The target was a DinB-like domain-containing protein from the Terrabacteria group, and the sequence used may represent a single domain of it. The binder was a 63-residue minibinder.

Target sequence: MDALVTSLTQVLDLLHDDILAAVDPLKDEEVNWVHPPLSNTIGILLRHIAASERYWIGEVAGGRVMHRVRSTEFGRERLSKAPLVDDLRHAHTEVREVVQKLTGADLMAEIEVDLRGSRRRATRAWVVMYSMQHTGYHLGQIQLFKKMATSR

Starting binder sequence: MAIYTEEEIRRVLKRARKALRNYRKNSDDEKAQKELAEAFLALVRASAETGQDIPFDEDDDDD

Here is the predicted structure of the unmutated complex.
């Protein structure tokens, strides 16, 4: 197994462990708490992380069909934590499998991606790393929202 | 939660971009693979600890 693949798997596992630890003590009320200047909730972020990783790692990097409709990730309905966590665990397993099957040659293969409306070429390695860095960003947001929601 | 200065974030991002460019040139080199892994972990940590969107796009070197 390529050393980068091993390291990327470890980073993915650490990110998911940290997300689950962050939300474990939260109740549904806190998961649905709205930060005043923004409309996102921890629940929306959990749903978005799962869908985003499936798309970028599963579909773009891995060639699986995921049928992502990004706009549905940000719907404002009340969400239940338990099914969100369950889905995130399934997404983790699914994308972890994709990463672990990548070879060094796979990581170096270039593909065309649509990044914010601009088409560009990128390595599959970059796509995986972009997705994980994006997950880290949302983990940071979850931690900030958690701090605000639980300090009331 | 750790506080990152703008300069520290810029440095972490620059390291990750450089490591990726070097990996592309030397993908079979274990040293290049390990440096990219370390630089990437540092980038992910900066993103997670700050909650900031640190764009991991390939840019020209700012030096």
């Amino acid at each position: 197994m390529d050393a980068l693949v091993t390291s990327l798997t470890q980073v993915l596992d650490l990110l998911h462990d940290d997300i689950l630890a962050a939300v474990d003590p939260l109740k549904d009320e806190e998961v649905n708490w709205v930060h005043p200047p923004l409309s996102n909730t921890i629940g929306i972020l959990l749903r978005h992380i799962a869908a985003s990783e499936r798309y970028w790692i599963g579909e773009v990097a891995g060639g699986r069909v995921m049928h992502r409709v990004r706009s549905t990730e940000f719907g404002r309905e009340r969400l239940s934590k338990a099914p969100l966590v369950d889905d995130l665990r399934h997404a983790h397993t699914e994308v972890r499998e994709v990463v672990q099957k990548l070879t060094g040659a796979d990581l170096m293969a270039e593909i065309e991606v649509d990044l914010r409306g601009s088409r560009r070429r990128a390595t599959r390695a970059w796509v995986v790393m972009y997705s994980m860095q994006h997950t880290g960003y949302h983990l940071g947001q979850i931690q900030l929202f958690k701090k605000m929601a639980t300090s009331r | 939660m750790a506080i990152y200065t703008e300069e520290e974030i810029r440095r972490v991002l620059k390291r990750a971009r450089k490591a990726l460019r070097n990996y592309r040139k030397n993908s079979d080199d274990e040293k290049a693979q390990k440096e990219l892994a370390e630089a990437f972990l540092a980038l992910v940590r900066a993103s997670a600890e700050t909650g900031q969107d640190i764009p991991f796009d390939e840019d020209d070197d700012d030096d």

The site was largely helical, with a hydrophobic surface formed by target residues L4, L8, V11, L15, M108, W126, M129 and M132, and the polar D2, R116 and Q133 at its margins. The binder met it with two helices and their adjoining loops. All structures and binding outcomes described here were computational predictions, not measurements. Each candidate carried one edit to the best design so far, initially the starting binder, and was compared with that design.

## Candidate 1: L43Q

Binder L43, in the second helix, rested against target Q133. Replacing it with glutamine was predicted to be harmful. The new side chain still reached Q133, and binder V44 and F56 gained contacts with that residue, but a polar amide probably provided a poorer packing surface than leucine.

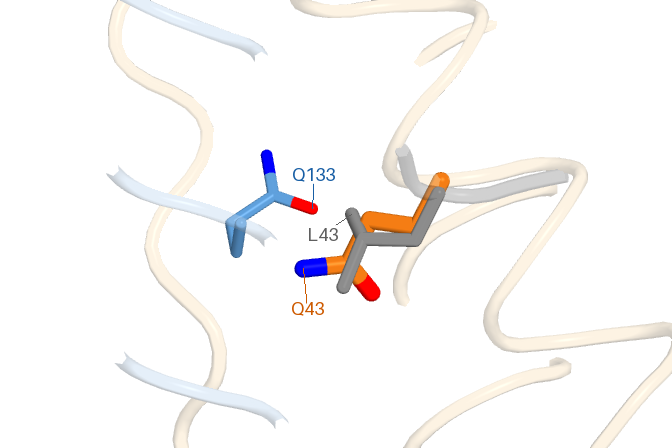
L43Q beside target Q133, with the old side chain in gray, the new one in orange and target residues in blue. Throughout, dashed lines are the polar contacts of just the one model drawn; a bond that most other predictions lack is treated as absent in the text.

## Candidate 2: I54L

In the loop after the second helix, binder I54 formed a backbone hydrogen bond to target Q133. The leucine variant was predicted to bind about as tightly and was not retained. L54 only grazed Q133, while binder S47 gained a hydrogen bond to the backbone of target Y137, which may have compensated.

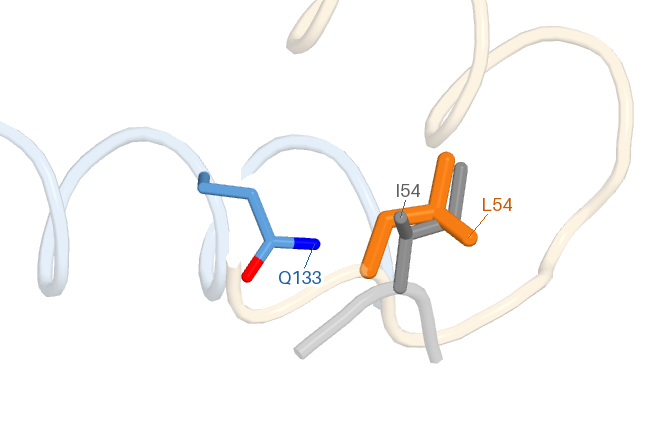
I54L beside target Q133.

## Candidate 3: L20I

This edit placed isoleucine in the first helix, where binder L20 lay against target W126 and M129. A large loss was predicted. I20 left W126 and scarcely reached M129, suggesting that branching closer to the backbone gave the wrong shape despite similar hydrophobicity.

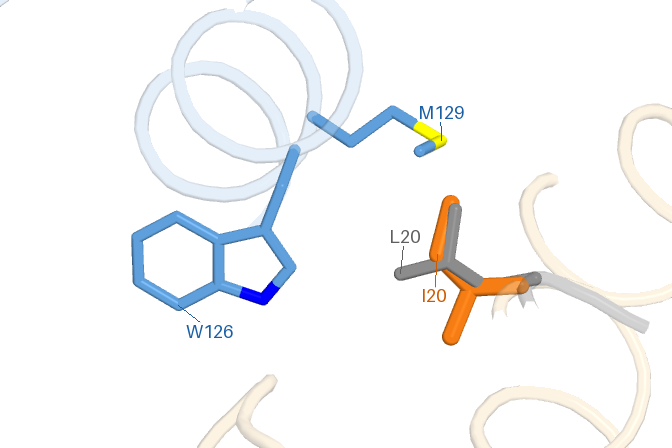
L20I with target W126 and M129.

## Candidate 4: F40M

Binder F40 projected from the second helix onto target L8, M129 and M132. With methionine there, the binder was predicted to bind much more weakly. The complex could not be modelled reliably, but a flexible chain plausibly failed to fill the space occupied by the broad, rigid ring.

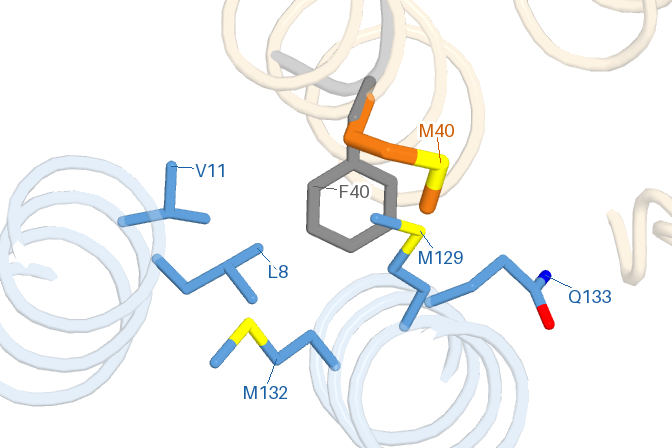
F40M among target L8, V11, M129, M132 and Q133.

## Candidate 5: V44I

One helical turn along, binder V44 contacted target V11, L15 and Q133. Enlarging it to isoleucine was predicted to be strongly harmful. I44 exchanged V11 for M132, and binder A48 lost target L139, as though the extra carbon had displaced a closely fitted helix.

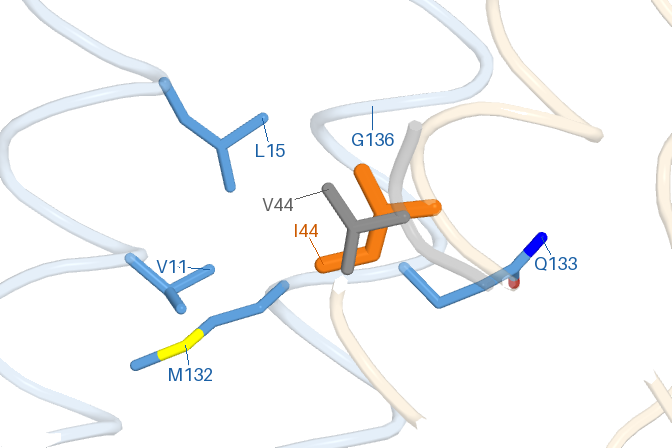
V44I among target V11, L15, M132, Q133 and G136.

## Candidate 6: R24S

Binder R24, late in the first helix, leaned on target M108 and was shortened to serine. The result was a large predicted loss. S24 made only marginal contact with M108, probably because it lacked the long aliphatic stem of arginine.

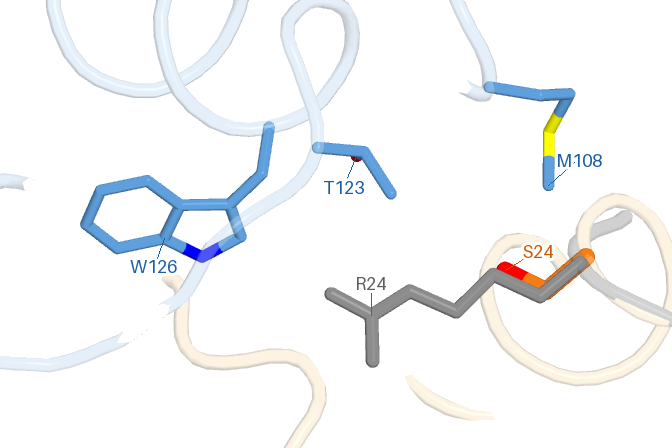
R24S with target M108, T123 and W126.

## Candidate 7: R24M

The same arginine, with its contact to target M108, was next changed to methionine. This candidate was predicted to bind far more weakly. M24 settled against target T123 instead, and binder Q33 lost its hydrogen bond to target D2. Taken with the serine variant, this suggested that arginine's full reach, and perhaps its charge, mattered.

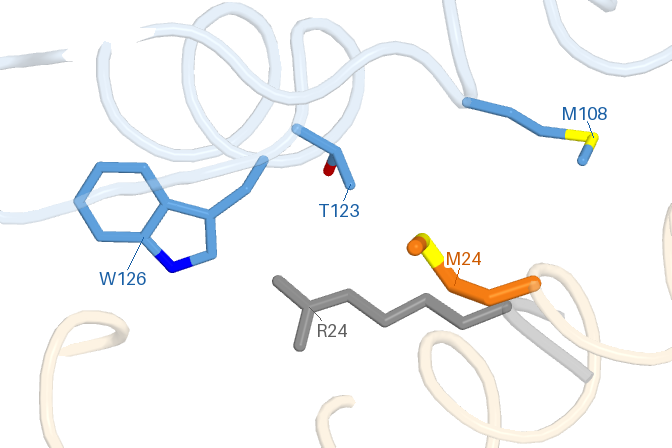
R24M with target M108, T123 and W126.

## Candidate 8: D53L

Leucine was substituted for binder D53, a loop residue lying against target Y137. The edit was predicted to be harmful. L53 spread across target Y130, Q133, H134 and Y137, but binder V44 lost target V11 and binder A48 lost target L139. Added packing in the loop apparently came at the expense of the second helix.

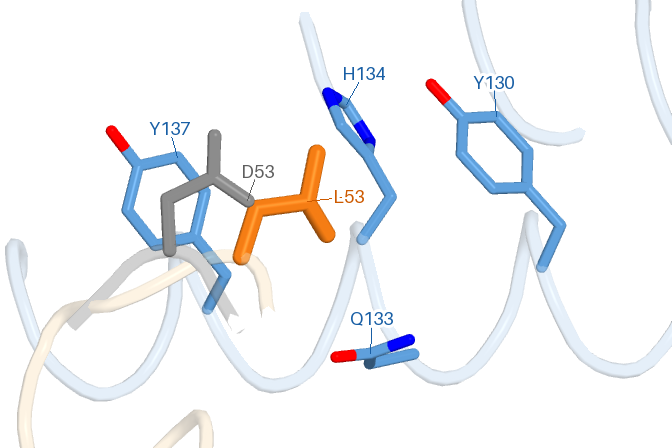
D53L with target Y130, Q133, H134 and Y137.

## Candidate 9: Q33R

Early in the second helix, binder Q33 hydrogen-bonded to target D2 and touched A3. Arginine at this position brought a large predicted loss. No dependable binding arrangement emerged, so the cause was uncertain. Although its charge complemented D2, arginine may have been too long for the space.

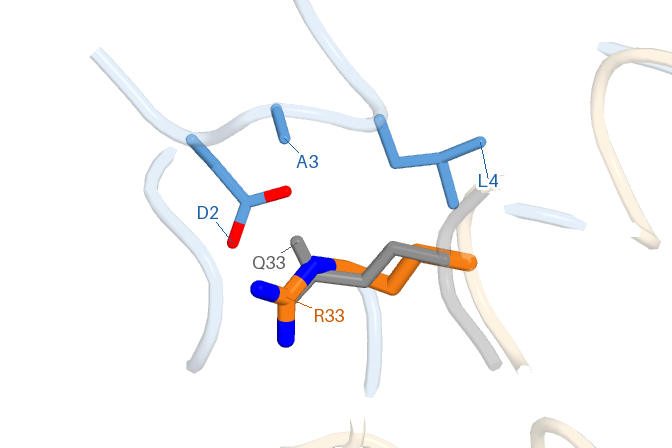
Q33R with target D2, A3 and L4.

## Candidate 10: S47M

Binder S47, in the second helix, hydrogen-bonded to target Q133 and sat against Y137. Its conversion to methionine was predicted to weaken binding greatly. The binder's placement became uncertain, possibly because the edit both removed the hydroxyl and forced bulk between closely spaced helices.

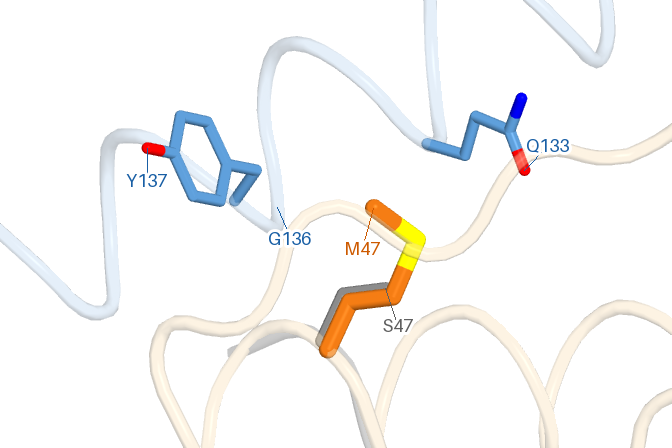
S47M with target Q133, G136 and Y137.

## Candidate 11: E58P

Binder E58, in the acidic tail, made only glancing contact with target R120. Proline there was predicted to be helpful, and this candidate became the best design so far. P58 nestled against target R120, A122 and W126, although binder R24 lost its contact with target M108. The ring probably supplied a compact nonpolar surface while stiffening a flexible segment.

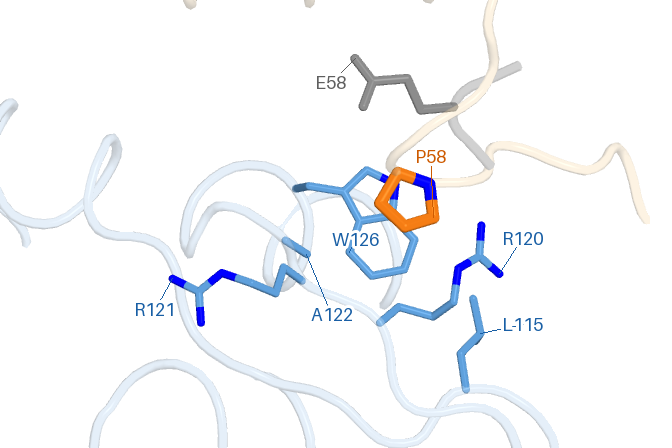
E58P with target L115, R120, R121, A122 and W126.

## Candidate 12: D59S

In the design carrying E58P, binder D59 formed a salt bridge with target R120. Changing it to serine was predicted to be harmless but offered no advantage, so aspartate stayed. The bridge disappeared, while binder R24 regained target M108 and binder P58 reached target L115. These contacts may have offset the loss, or the ion pair may have contributed little.

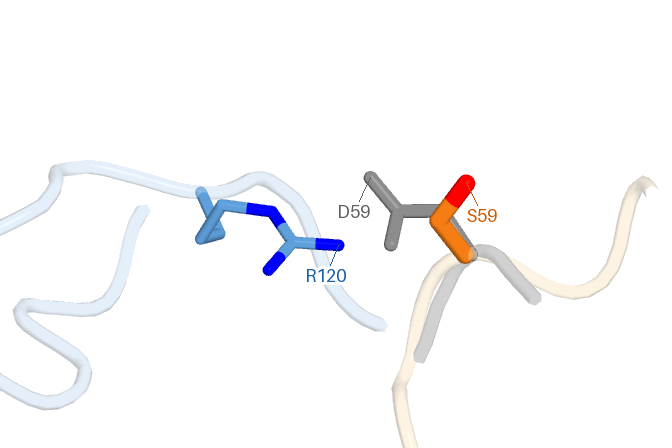
D59S beside target R120.

## Candidate 13: S27D

Binder S27, in the turn between the helices, touched target M108. The aspartate variant was predicted to bind much more weakly. Its complex was too uncertain to interpret, though placing a carboxylate against a nonpolar side chain could have been costly.

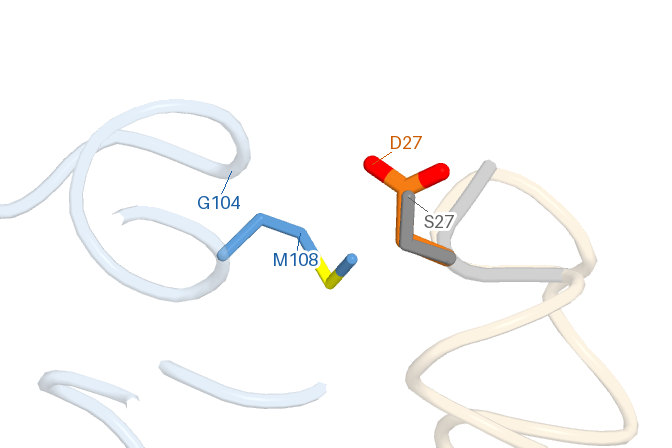
S27D with target G104 and M108.

## Candidate 14: G51I

Just beyond the second helix, binder G51 skimmed target Y137, G140, Q141 and L144. Introducing isoleucine was predicted to be severely harmful. No reliable bound structure was obtained. There may have been no room for a side chain, or the loop may have needed a backbone conformation that favors glycine.

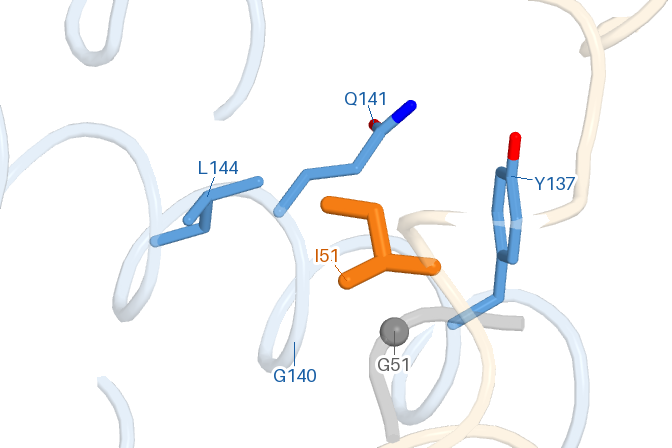
G51I with target Y137, G140, Q141 and L144.

## Candidate 15: Q52R

The neighbouring loop residue, binder Q52, lightly brushed target Y137 and was changed to arginine. Predicted binding was essentially unchanged, and the edit was not kept. R52 remained just as peripheral, which probably explained the tolerance.

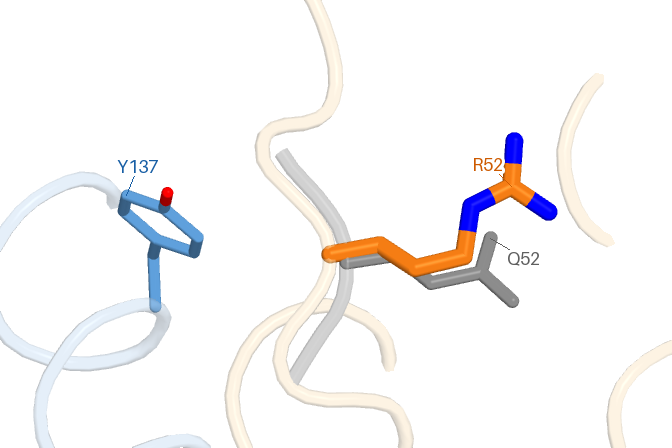
Q52R beside target Y137.

## Candidate 16: A37G

Binder A37, in the second helix, had faint contact with target L4 and S7. Reducing it to glycine gave a predicted gain, and the edit joined E58P in the best design so far. G37 itself remained marginal, but binder Y23 gained a hydrogen bond to target D2, binder Q33 packed against D2, and binder K34 reached target A3. The salt bridge from binder D57 to target R116 was lost. Although glycine usually destabilizes helices, removing the methyl group may have let this one settle closer to the target's N-terminus.

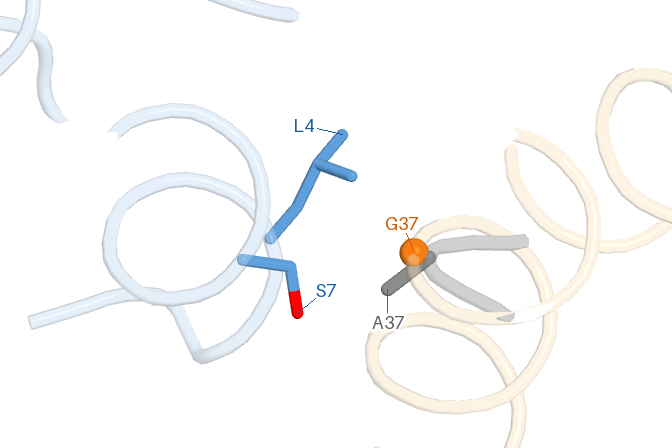
A37G with target L4 and S7.

## Candidate 17: Y23F

Binder Y23, in the first helix, now hydrogen-bonded to target D2 and lay against L4 and M108. Removing its hydroxyl by an edit to phenylalanine produced a large predicted loss. The ring kept L4 and M108 and added target M1, but the hydrogen bond was gone. Binder Q33 shifted from target D2 toward M1 and the backbone of L4, and binder F40 lost target Q133. The hydroxyl therefore seemed to help position the binder.

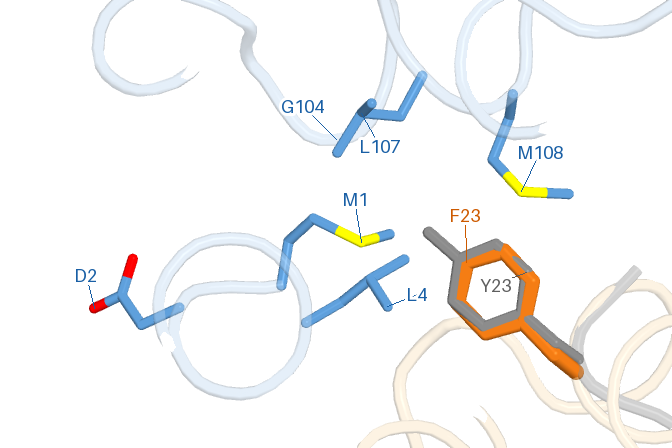
Y23F with target M1, D2, L4, G104, L107 and M108.

## The final design and the target's preferences

The best design overall was candidate 16, carrying E58P and A37G. It was predicted to bind more tightly than the starting binder, and its interface was modelled with confidence.

Final binder sequence: MAIYTEEEIRRVLKRARKALRNYRKNSDDEKAQKELGEAFLALVRASAETGQDIPFDPDDDDD

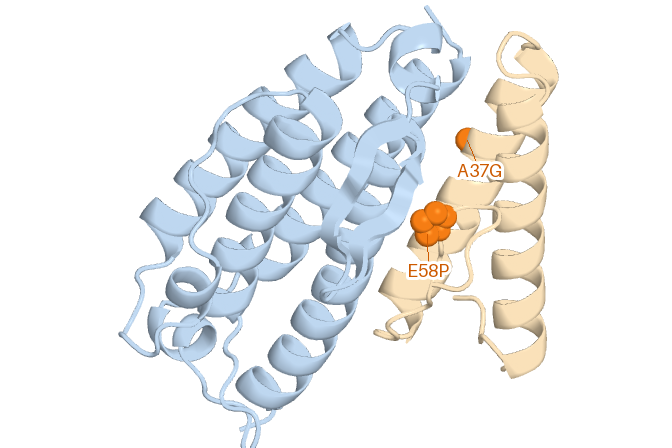
The final complex, with the target in pale blue, the binder in pale orange and side chains differing from the start as orange spheres.

The predictions favored a hydrophobic core of closely matched shape: aromatic binder F40 against target L8, V11, M129 and M132, compact V44 against target V11 and L15, and leucines at binder positions 20 and 43. Small residues were preferred at binder positions 27, 37, 47 and 51, with the S47 hydroxyl bonded to target Q133.

Around this core, they favored binder Y23 hydrogen-bonding to target D2, binder Q33 beside target D2 and A3, and binder R24 covering target M108. In the final model, R24 also formed a salt bridge with target E110, as binder D53 did with target R116. The tail benefited from proline at position 58, against target L115, A122 and W126, whereas binder positions 52, 54 and 59 tolerated the edits tried.

The predictions argued against adding bulk where the helices approached closely, placing an acid against target M108, and trading these polar side chains for nonpolar ones. Even conservative edits in the core carried large predicted losses, so fit appeared to matter more than hydrophobicity alone.